The target was a DUF86 domain-containing protein from Thermus, possibly a single domain of it.

Target sequence: MLAAIANIQAFVQGLDQESFAKDAKTLRAVTYEFVVMGEAVARLPEEFLEAYPHLPWRAIKALRNYAVHEYFRLSPQVLWQIVSEELEPLKRELERILKEL

Starting nanobody, numbered sequentially rather than by an antibody scheme: QVQLVESGGGLVQAGDSLRLSCAASGRLFHIIILAWFRQAPGKEREFVAAIIRVIDTTYYADSVRGRFTISKDNAKNTVNLRMNSLKSEDTAIYYCAASREDVPLERFSVSHVNYWGQGTQVTVSS

The predicted pose of the binder on its target:
Amino acid sequence: MLAAIANIQAFVQGLDQESFAKDAKTLRAVTYEFVVMGEAVARLPEEFLEAYPHLPWRAIKALRNYAVHEYFRLSPQVLWQIVSEELEPLKRELERILKEL
Amino acid sequence: QVQLVESGGGLVQAGDSLRLSCAASGRLFHIIILAWFRQAPGKEREFVAAIIRVIDTTYYADSVRGRFTISKDNAKNTVNLRMNSLKSEDTAIYYCAASREDVPLERFSVSHVNYWGQGTQVTVSS
Repeated sequence: MLAAIANIQAFVQGLDQESFAKDAKTLRAVTYEFVVMGEAVARLPEEFLEAYPHLPWRAIKALRNYAVHEYFRLSPQVLWQIVSEELEPLKRELERILKEL
Repeated sequence: QVQLVESGGGLVQAGDSLRLSCAASGRLFHIIILAWFRQAPGKEREFVAAIIRVIDTTYYADSVRGRFTISKDNAKNTVNLRMNSLKSEDTAIYYCAASREDVPLERFSVSHVNYWGQGTQVTVSS
């Protein structure tokens, strides 16, 4: 999961919402990394997910399902919002959890 | 923590149109479904319309289908309800709602809602 977040942040470096939405190559690359994140969540034991219920496990799995089955209906603007505002808090919490293991 | 703030309510005449807005803030990554509910005096809160946050799938209660449109403005993190052809029966407090649940919209109900706004009054006079 952390590697996928790092890839997304690198892919969008220097972009804004308008340029991101027009960049089909970057949109596909970012979408693939969300699929990778969702697969990683699916492999985690349920006990682990239940131990950290404040993390958006359901949303991550749901986003993977939409990316695989409904790719053309994904909103680039919502993806940008997730990438620009929501991934960094998730990354920090995952790093904290890893230090505890 | 998600915060929802409704606006746009008011007093209108039957047949008029009105647009409600809901500003969402906080940790939105958790949110799968955004919706509007309403509560008329003496009645239970009822579903009006819902939209999935990351795709354009919508669903409407039968009583509002064809008259109301739910939409989102992702740049402003708002969900909107455009209400056309308003009737006196539409008089209610309208609540913005957000859910972390991944359920089909046709089964979405008050039991799935995790966050509510304060509500905005819509009054339709004849």

None of these binders was made or assayed, so all structures and effects on binding are predictions.

The first candidate carried I32M in the binder's CDR1 and was predicted to bind worse. I32 had rested against target R58, A59 and A62. The mutant could not be placed reliably on the target, leaving the cause unclear, and the starting nanobody remained the working design.

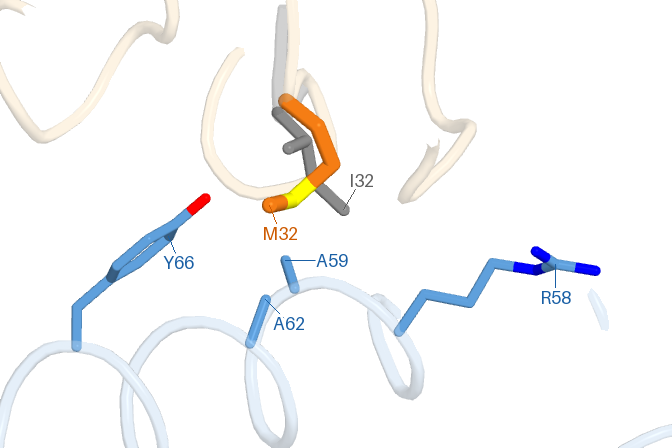
I32M beside target R58, A59, A62 and Y66, with the old side chain gray, the new one orange and target residues blue. The close-ups each come from a single predicted structure, whose polar contacts are dashed; only those that persist from model to model count as bonds in the text.

With F29I + R100S + E106D, computed binding went up. In CDR1, I29 kept phenylalanine's contacts with target P56 and E86, including a backbone hydrogen bond to E86, but gave up I60, I82 and L90. In CDR3, S100 lost arginine's hydrogen bond to the target P53 backbone and only grazed R58 and A59, while position 106 stayed clear of the target. Elsewhere, binder Q1 gained a hydrogen bond to target H54, and binder D56 lost its salt bridge to target R73. Removing a positive charge near target R58 may have helped, though no mutation could be credited separately. All three were carried forward.

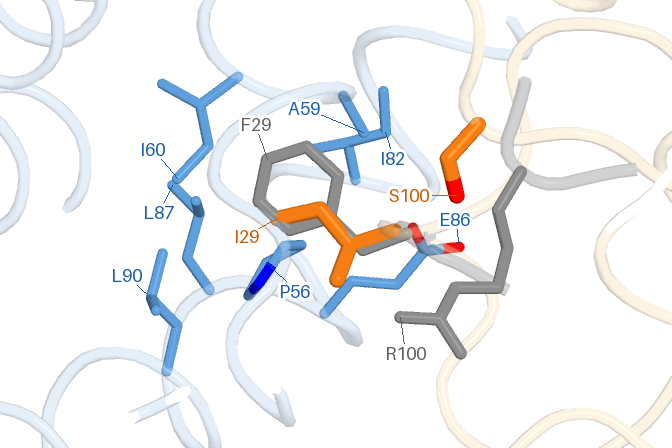
F29I and R100S with target P56, A59, I60, I82, E86 and L90.

I55T, in CDR2, made the modelled interaction stronger. Isoleucine had touched target Y66, E70, R73 and L74, whereas threonine reached only Y66 and R73, and binder R53 lost its hydrogen bond to target Q81. These losses did not explain the gain, although a small polar residue might suit the charged surroundings. T55 joined the working design.

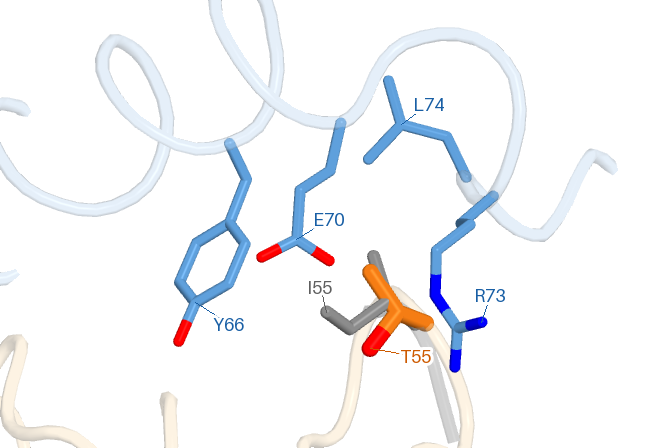
I55T with target Y66, E70, R73 and L74.

For R27P + I29L + E101K, the predicted effect was negative. In CDR1, P27 lost arginine's contact with target P89, while L29 added contacts with target I82 and L90. In CDR3, K101 replaced a salt bridge to target R58 with a meeting of like charges, a plausible but unisolated cause. The set was dropped.

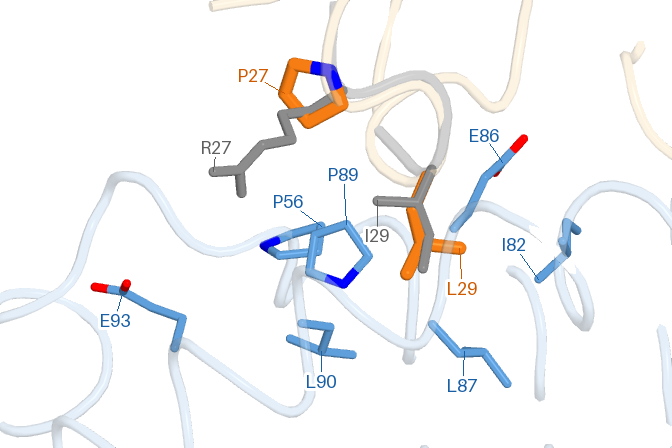
I29L and R27P with target P56, I82, E86, P89 and L90.

The I32M + N114D candidate was predicted to bind better. The flexible methionine extended isoleucine's contacts with target A59 and A62 to L63 and Y66. In CDR3, D114 formed a salt bridge to target R58 where asparagine had made no lasting contact, and binder S100 and D102 settled against target R58 and N65, respectively. Since I32M alone had hurt the starting nanobody, the gain may have depended on the new charge pair or on the earlier mutations. Both were kept.

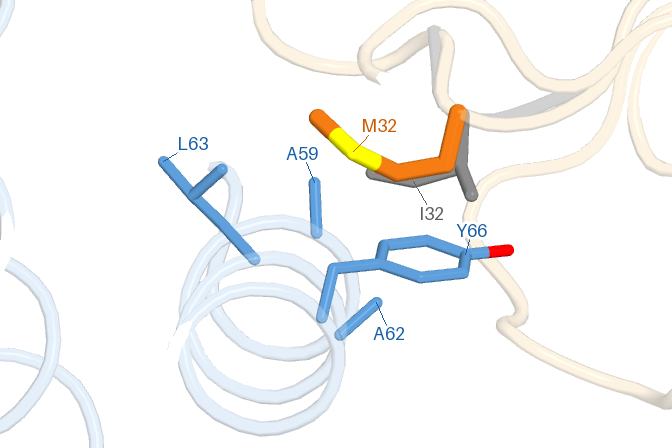
I32M with target A59, A62, L63 and Y66.

L28G + S100I sent computed binding sharply down and was discarded. Binder L28 had only brushed target Q81 and E86, and S100 had lain against target R58 and A59. No dependable complex emerged. Glycine might have loosened CDR1, or the branched isoleucine might have fitted poorly.

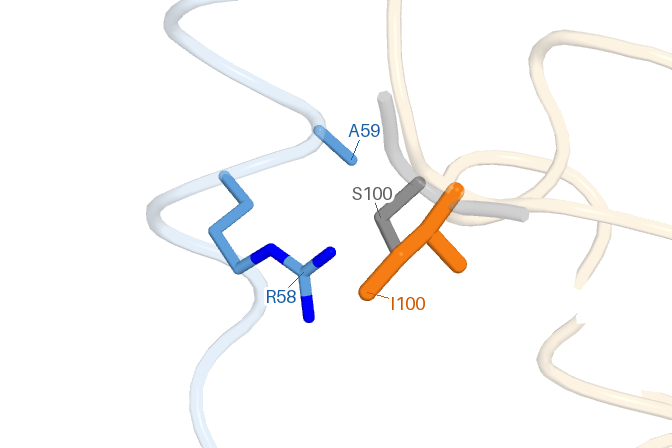
S100I with target R58 and A59.

With I29F + T55I + S100E, the modelled interaction got weaker. Binder F29 spread across target I60, L63, I82 and L90, I55 regained target Y66, E70 and L74, and E100 added a salt bridge to target R58. The richer contacts did not account for the decline, though reversing the favorable I55T may have contributed. None was retained.

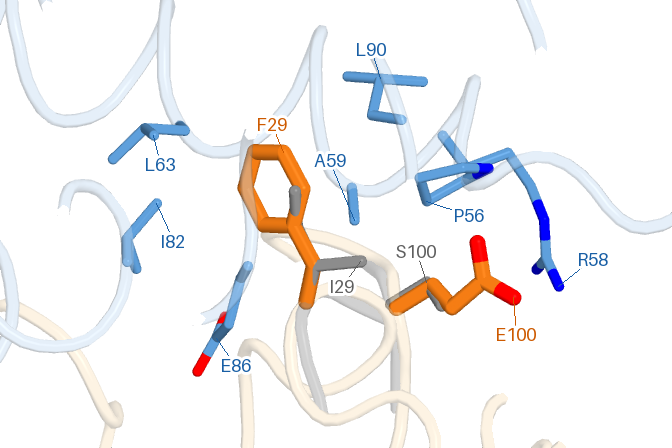
I29F and S100E with target P56, R58, A59, L63, I82, E86 and L90.

T57N, in CDR2, left predicted binding about the same. Both small polar side chains merely skimmed target E70 and R73, suggesting that little depended on the choice. The working design kept threonine.

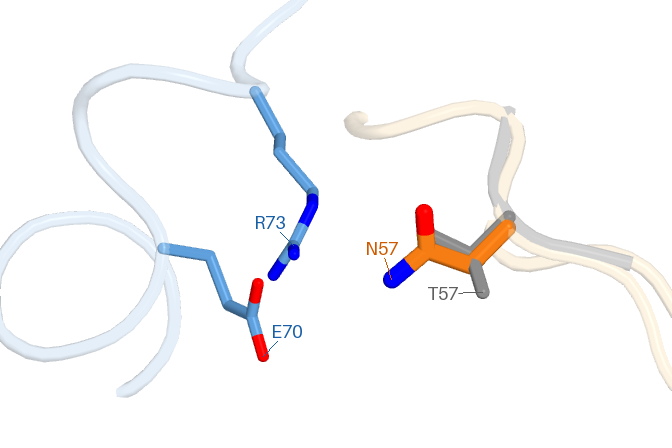
T57N with target E70 and R73.

H30W + I52F was predicted to bind far worse. In CDR1, H30 had hydrogen-bonded to the target H54 backbone and leaned on P56, while I52 in CDR2 had met target Y66. The candidate, with larger rings at both positions, had no trustworthy placement and was set aside.

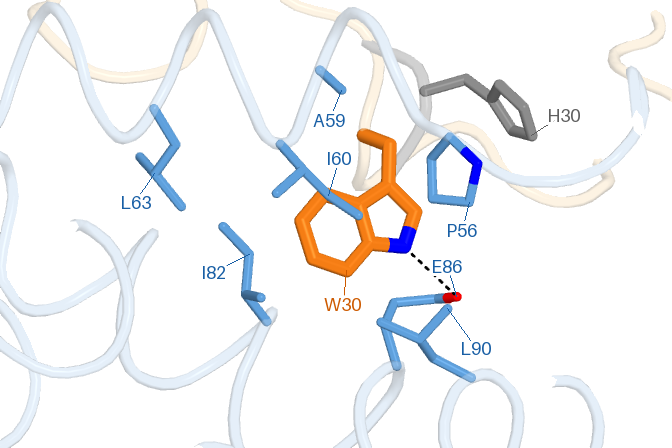
H30W with target P56, A59, I60, L63, I82, E86 and L90.

The predicted effect of H30W + S100L was strongly negative. Binder W30 reached a broad, mostly hydrophobic target patch including F34, I60, L63, I82, L87 and L90, but lost histidine's hydrogen bond to H54. Binder I29 lost its hold on target P56 and E86, and L100 touched only target A59. Tryptophan may have buried itself at the cost of displacing CDR1, though leucine's share was unknown. Neither mutation was kept.

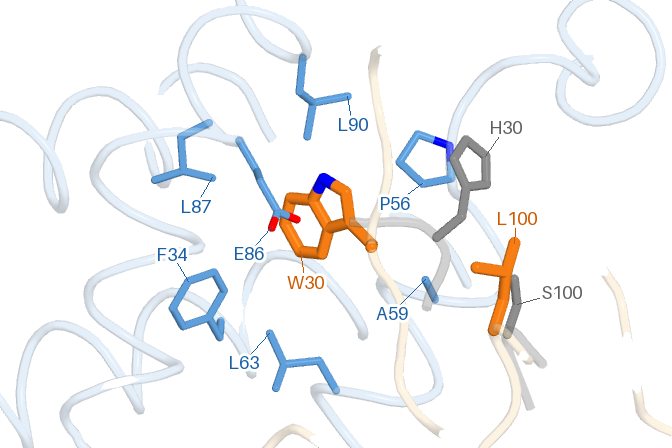
H30W and S100L with target F34, P56, A59, L63, E86, L87 and L90.

I52F alone made the modelled interaction much weaker and was rejected. Phenylalanine still met target Y66, as isoleucine had, but binder D102 lost contact with target N65. The rigid ring may have crowded the junction of CDR2 and CDR3. This mutation could also have been enough to explain the decline with H30W + I52F.

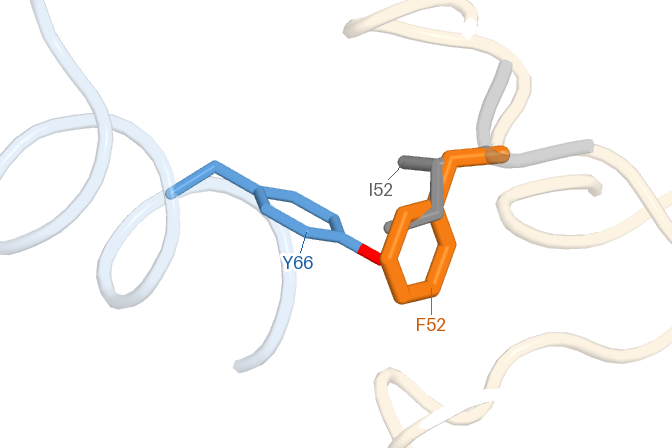
I52F with target Y66.

Computed binding fell with M32I + D102M. Binder I32 reached the same target residues as methionine, although binder S100 slipped off target A59. In CDR3, M102 still lay against target A62, N65 and Y66 but lacked aspartate's hydrogen bond to N65. That missing bond was the likelier cause, and the working design retained M32 and D102.

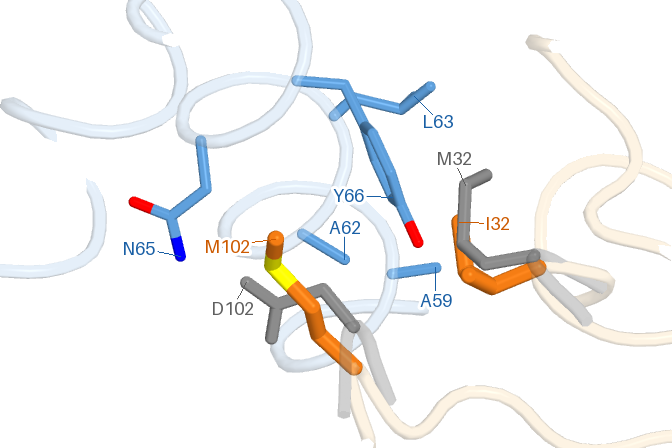
M32I and D102M with target A59, A62, L63, N65 and Y66.

R53F, in CDR2, was predicted to bind much worse. Phenylalanine preserved the contact with target V78 but could not replace arginine's salt bridge to E86. Binder R27 paired with target E86 instead, and binder I29 lost its backbone hydrogen bond there. R53 thus appeared to help organize both loops around this carboxylate, and it stayed.

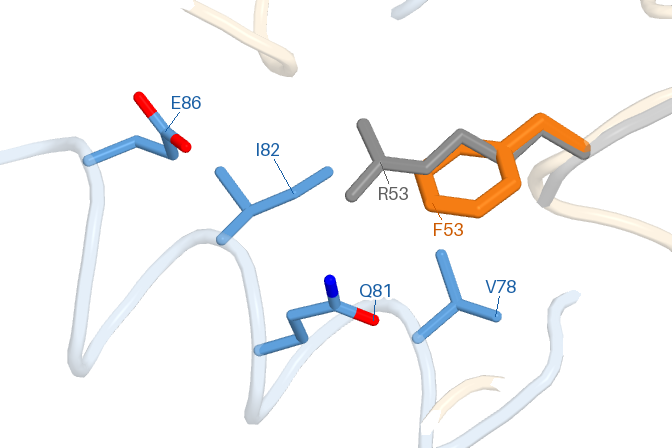
R53F with target V78, Q81, I82 and E86.

S100R restored the original residue, and computed binding dropped steeply. Serine had sat against target R58 and A59, whereas the arginine variant could not be positioned with certainty. A positive charge here might repel target R58 or compete for its acidic partners, binder E101 and D114. The starting nanobody had accommodated R100, so context probably mattered. Serine was retained.

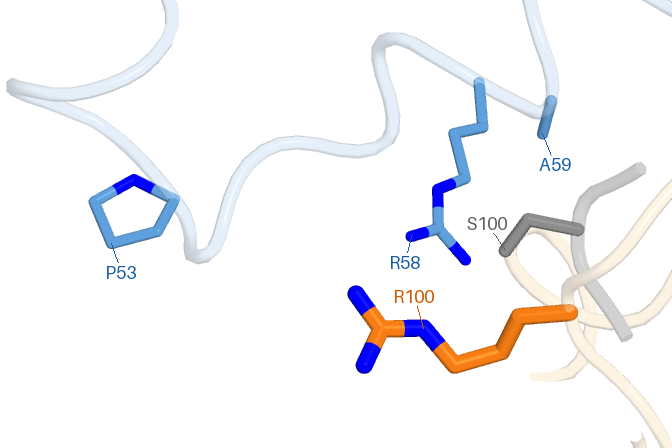
S100R with target P53, R58 and A59.

The predicted effect of R27K was essentially neutral. Binder R27 had only glanced off target P89, and lysine kept the charge without making a persistent contact, as might be expected at the edge of an interface. The working design was unchanged.

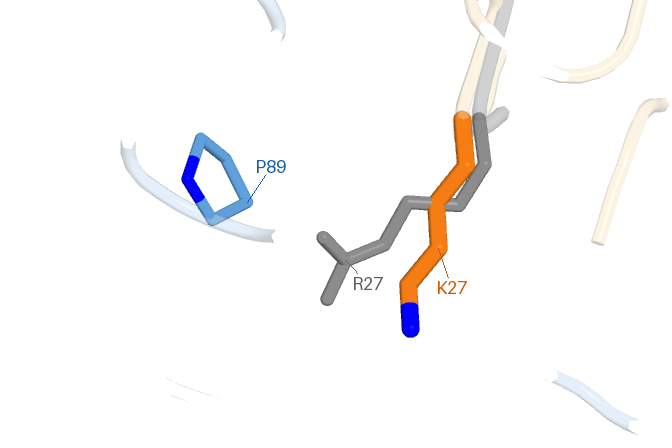
R27K with target P89.

L28P + V54Y + T57I made the modelled interaction far weaker and yielded no credible complex. Binder L28 and T57 had been peripheral, but V54 in CDR2 had nestled among target Y66, L74 and V78, with a backbone-to-backbone hydrogen bond to S75. Tyrosine may have been too large there, although proline could also have distorted CDR1. All three were dropped.

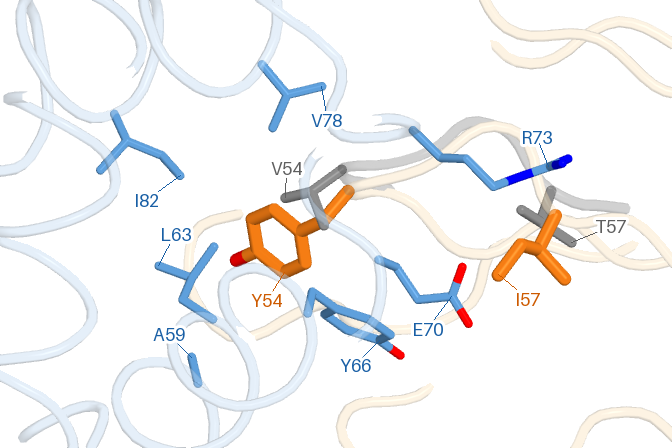
V54Y and T57I with target A59, L63, Y66, E70, R73, V78 and I82.

I29H was predicted to bind far worse, and its placement was uncertain. Binder I29 had touched target P56 while its backbone bonded to E86. Phenylalanine and leucine had both kept those interactions, so histidine's polarity seemed a likelier problem than its size. Isoleucine stayed.

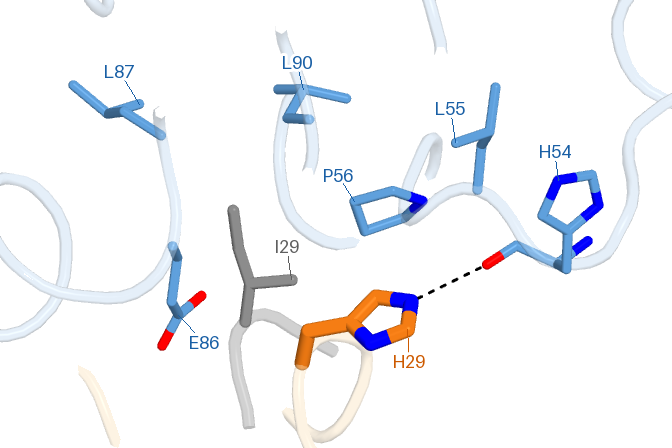
I29H with target H54, L55, P56, E86, L87 and L90.

With R27K + S100K, computed binding went far down, and the model found no convincing arrangement. Because R27K alone had been neutral, suspicion fell on binder K100, which, like arginine, put a positive charge where serine had met target R58. The pair was discarded.

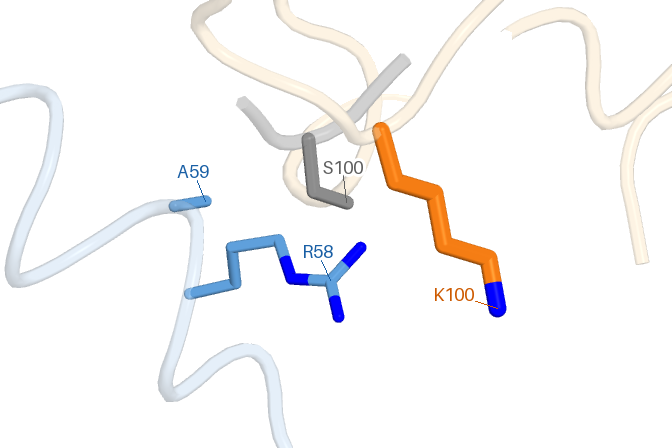
S100K with target R58 and A59.

S100Q left the modelled interaction about as strong as before. Glutamine kept serine's contacts with target R58 and A59, and binder H30 added one with target L55. Tolerance of this longer, neutral side chain suggested that charge, more than length, had counted against arginine and lysine. The working design kept S100.

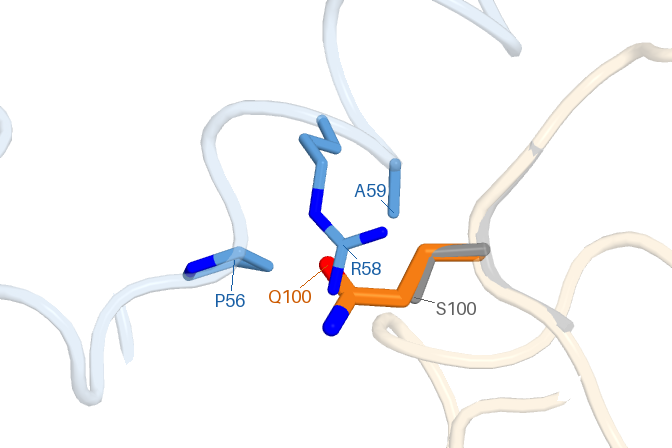
S100Q with target P56, R58 and A59.

The best design overall carried F29I + I32M + I55T + R100S + E106D + N114D. It was predicted to bind far better than the starting nanobody, with moderate confidence in the modelled interface.

Final sequence: QVQLVESGGGLVQAGDSLRLSCAASGRLIHIMILAWFRQAPGKEREFVAAIIRVTDTTYYADSVRGRFTISKDNAKNTVNLRMNSLKSEDTAIYYCAASSEDVPLDRFSVSHVDYWGQGTQVTVSS

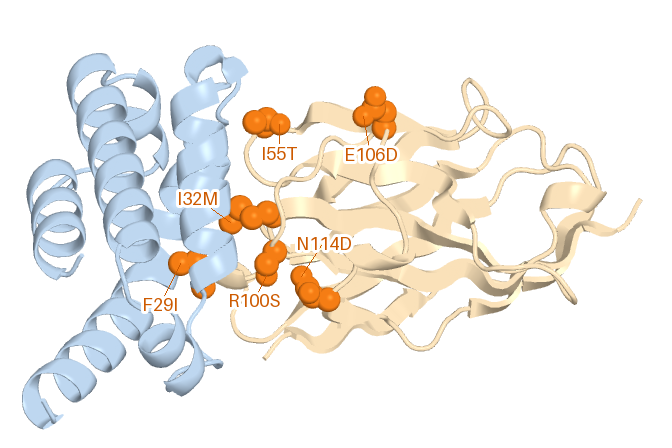
The final complex, with the target pale blue, the binder pale orange and side chains that differ from the start as orange spheres.

The predictions favored a binder that met this target's charges precisely. Target R58 was best served by acidic residues at binder 101 and 114, with a neutral polar serine or glutamine at 100. Target E86 called for arginine at binder 53 and a backbone hydrogen bond from a hydrophobic residue at 29. Binder H30 and D102 supplied hydrogen bonds to target H54 and N65. Around target Y66, the favored residues were nonaromatic and hydrophobic: M32, alongside D114, and the compact I52 and V54, with the small polar T55 facing target R73. Binder positions 27 and 57 tolerated conservative changes. The predictions argued against positive charge near target R58, histidine at binder 29, and phenylalanine at 52 or 53, and less conclusively against large aromatics at 30 and 54. Extra hydrophobic contact was no dependable route to better predicted binding, especially when it cost a hydrogen bond or salt bridge.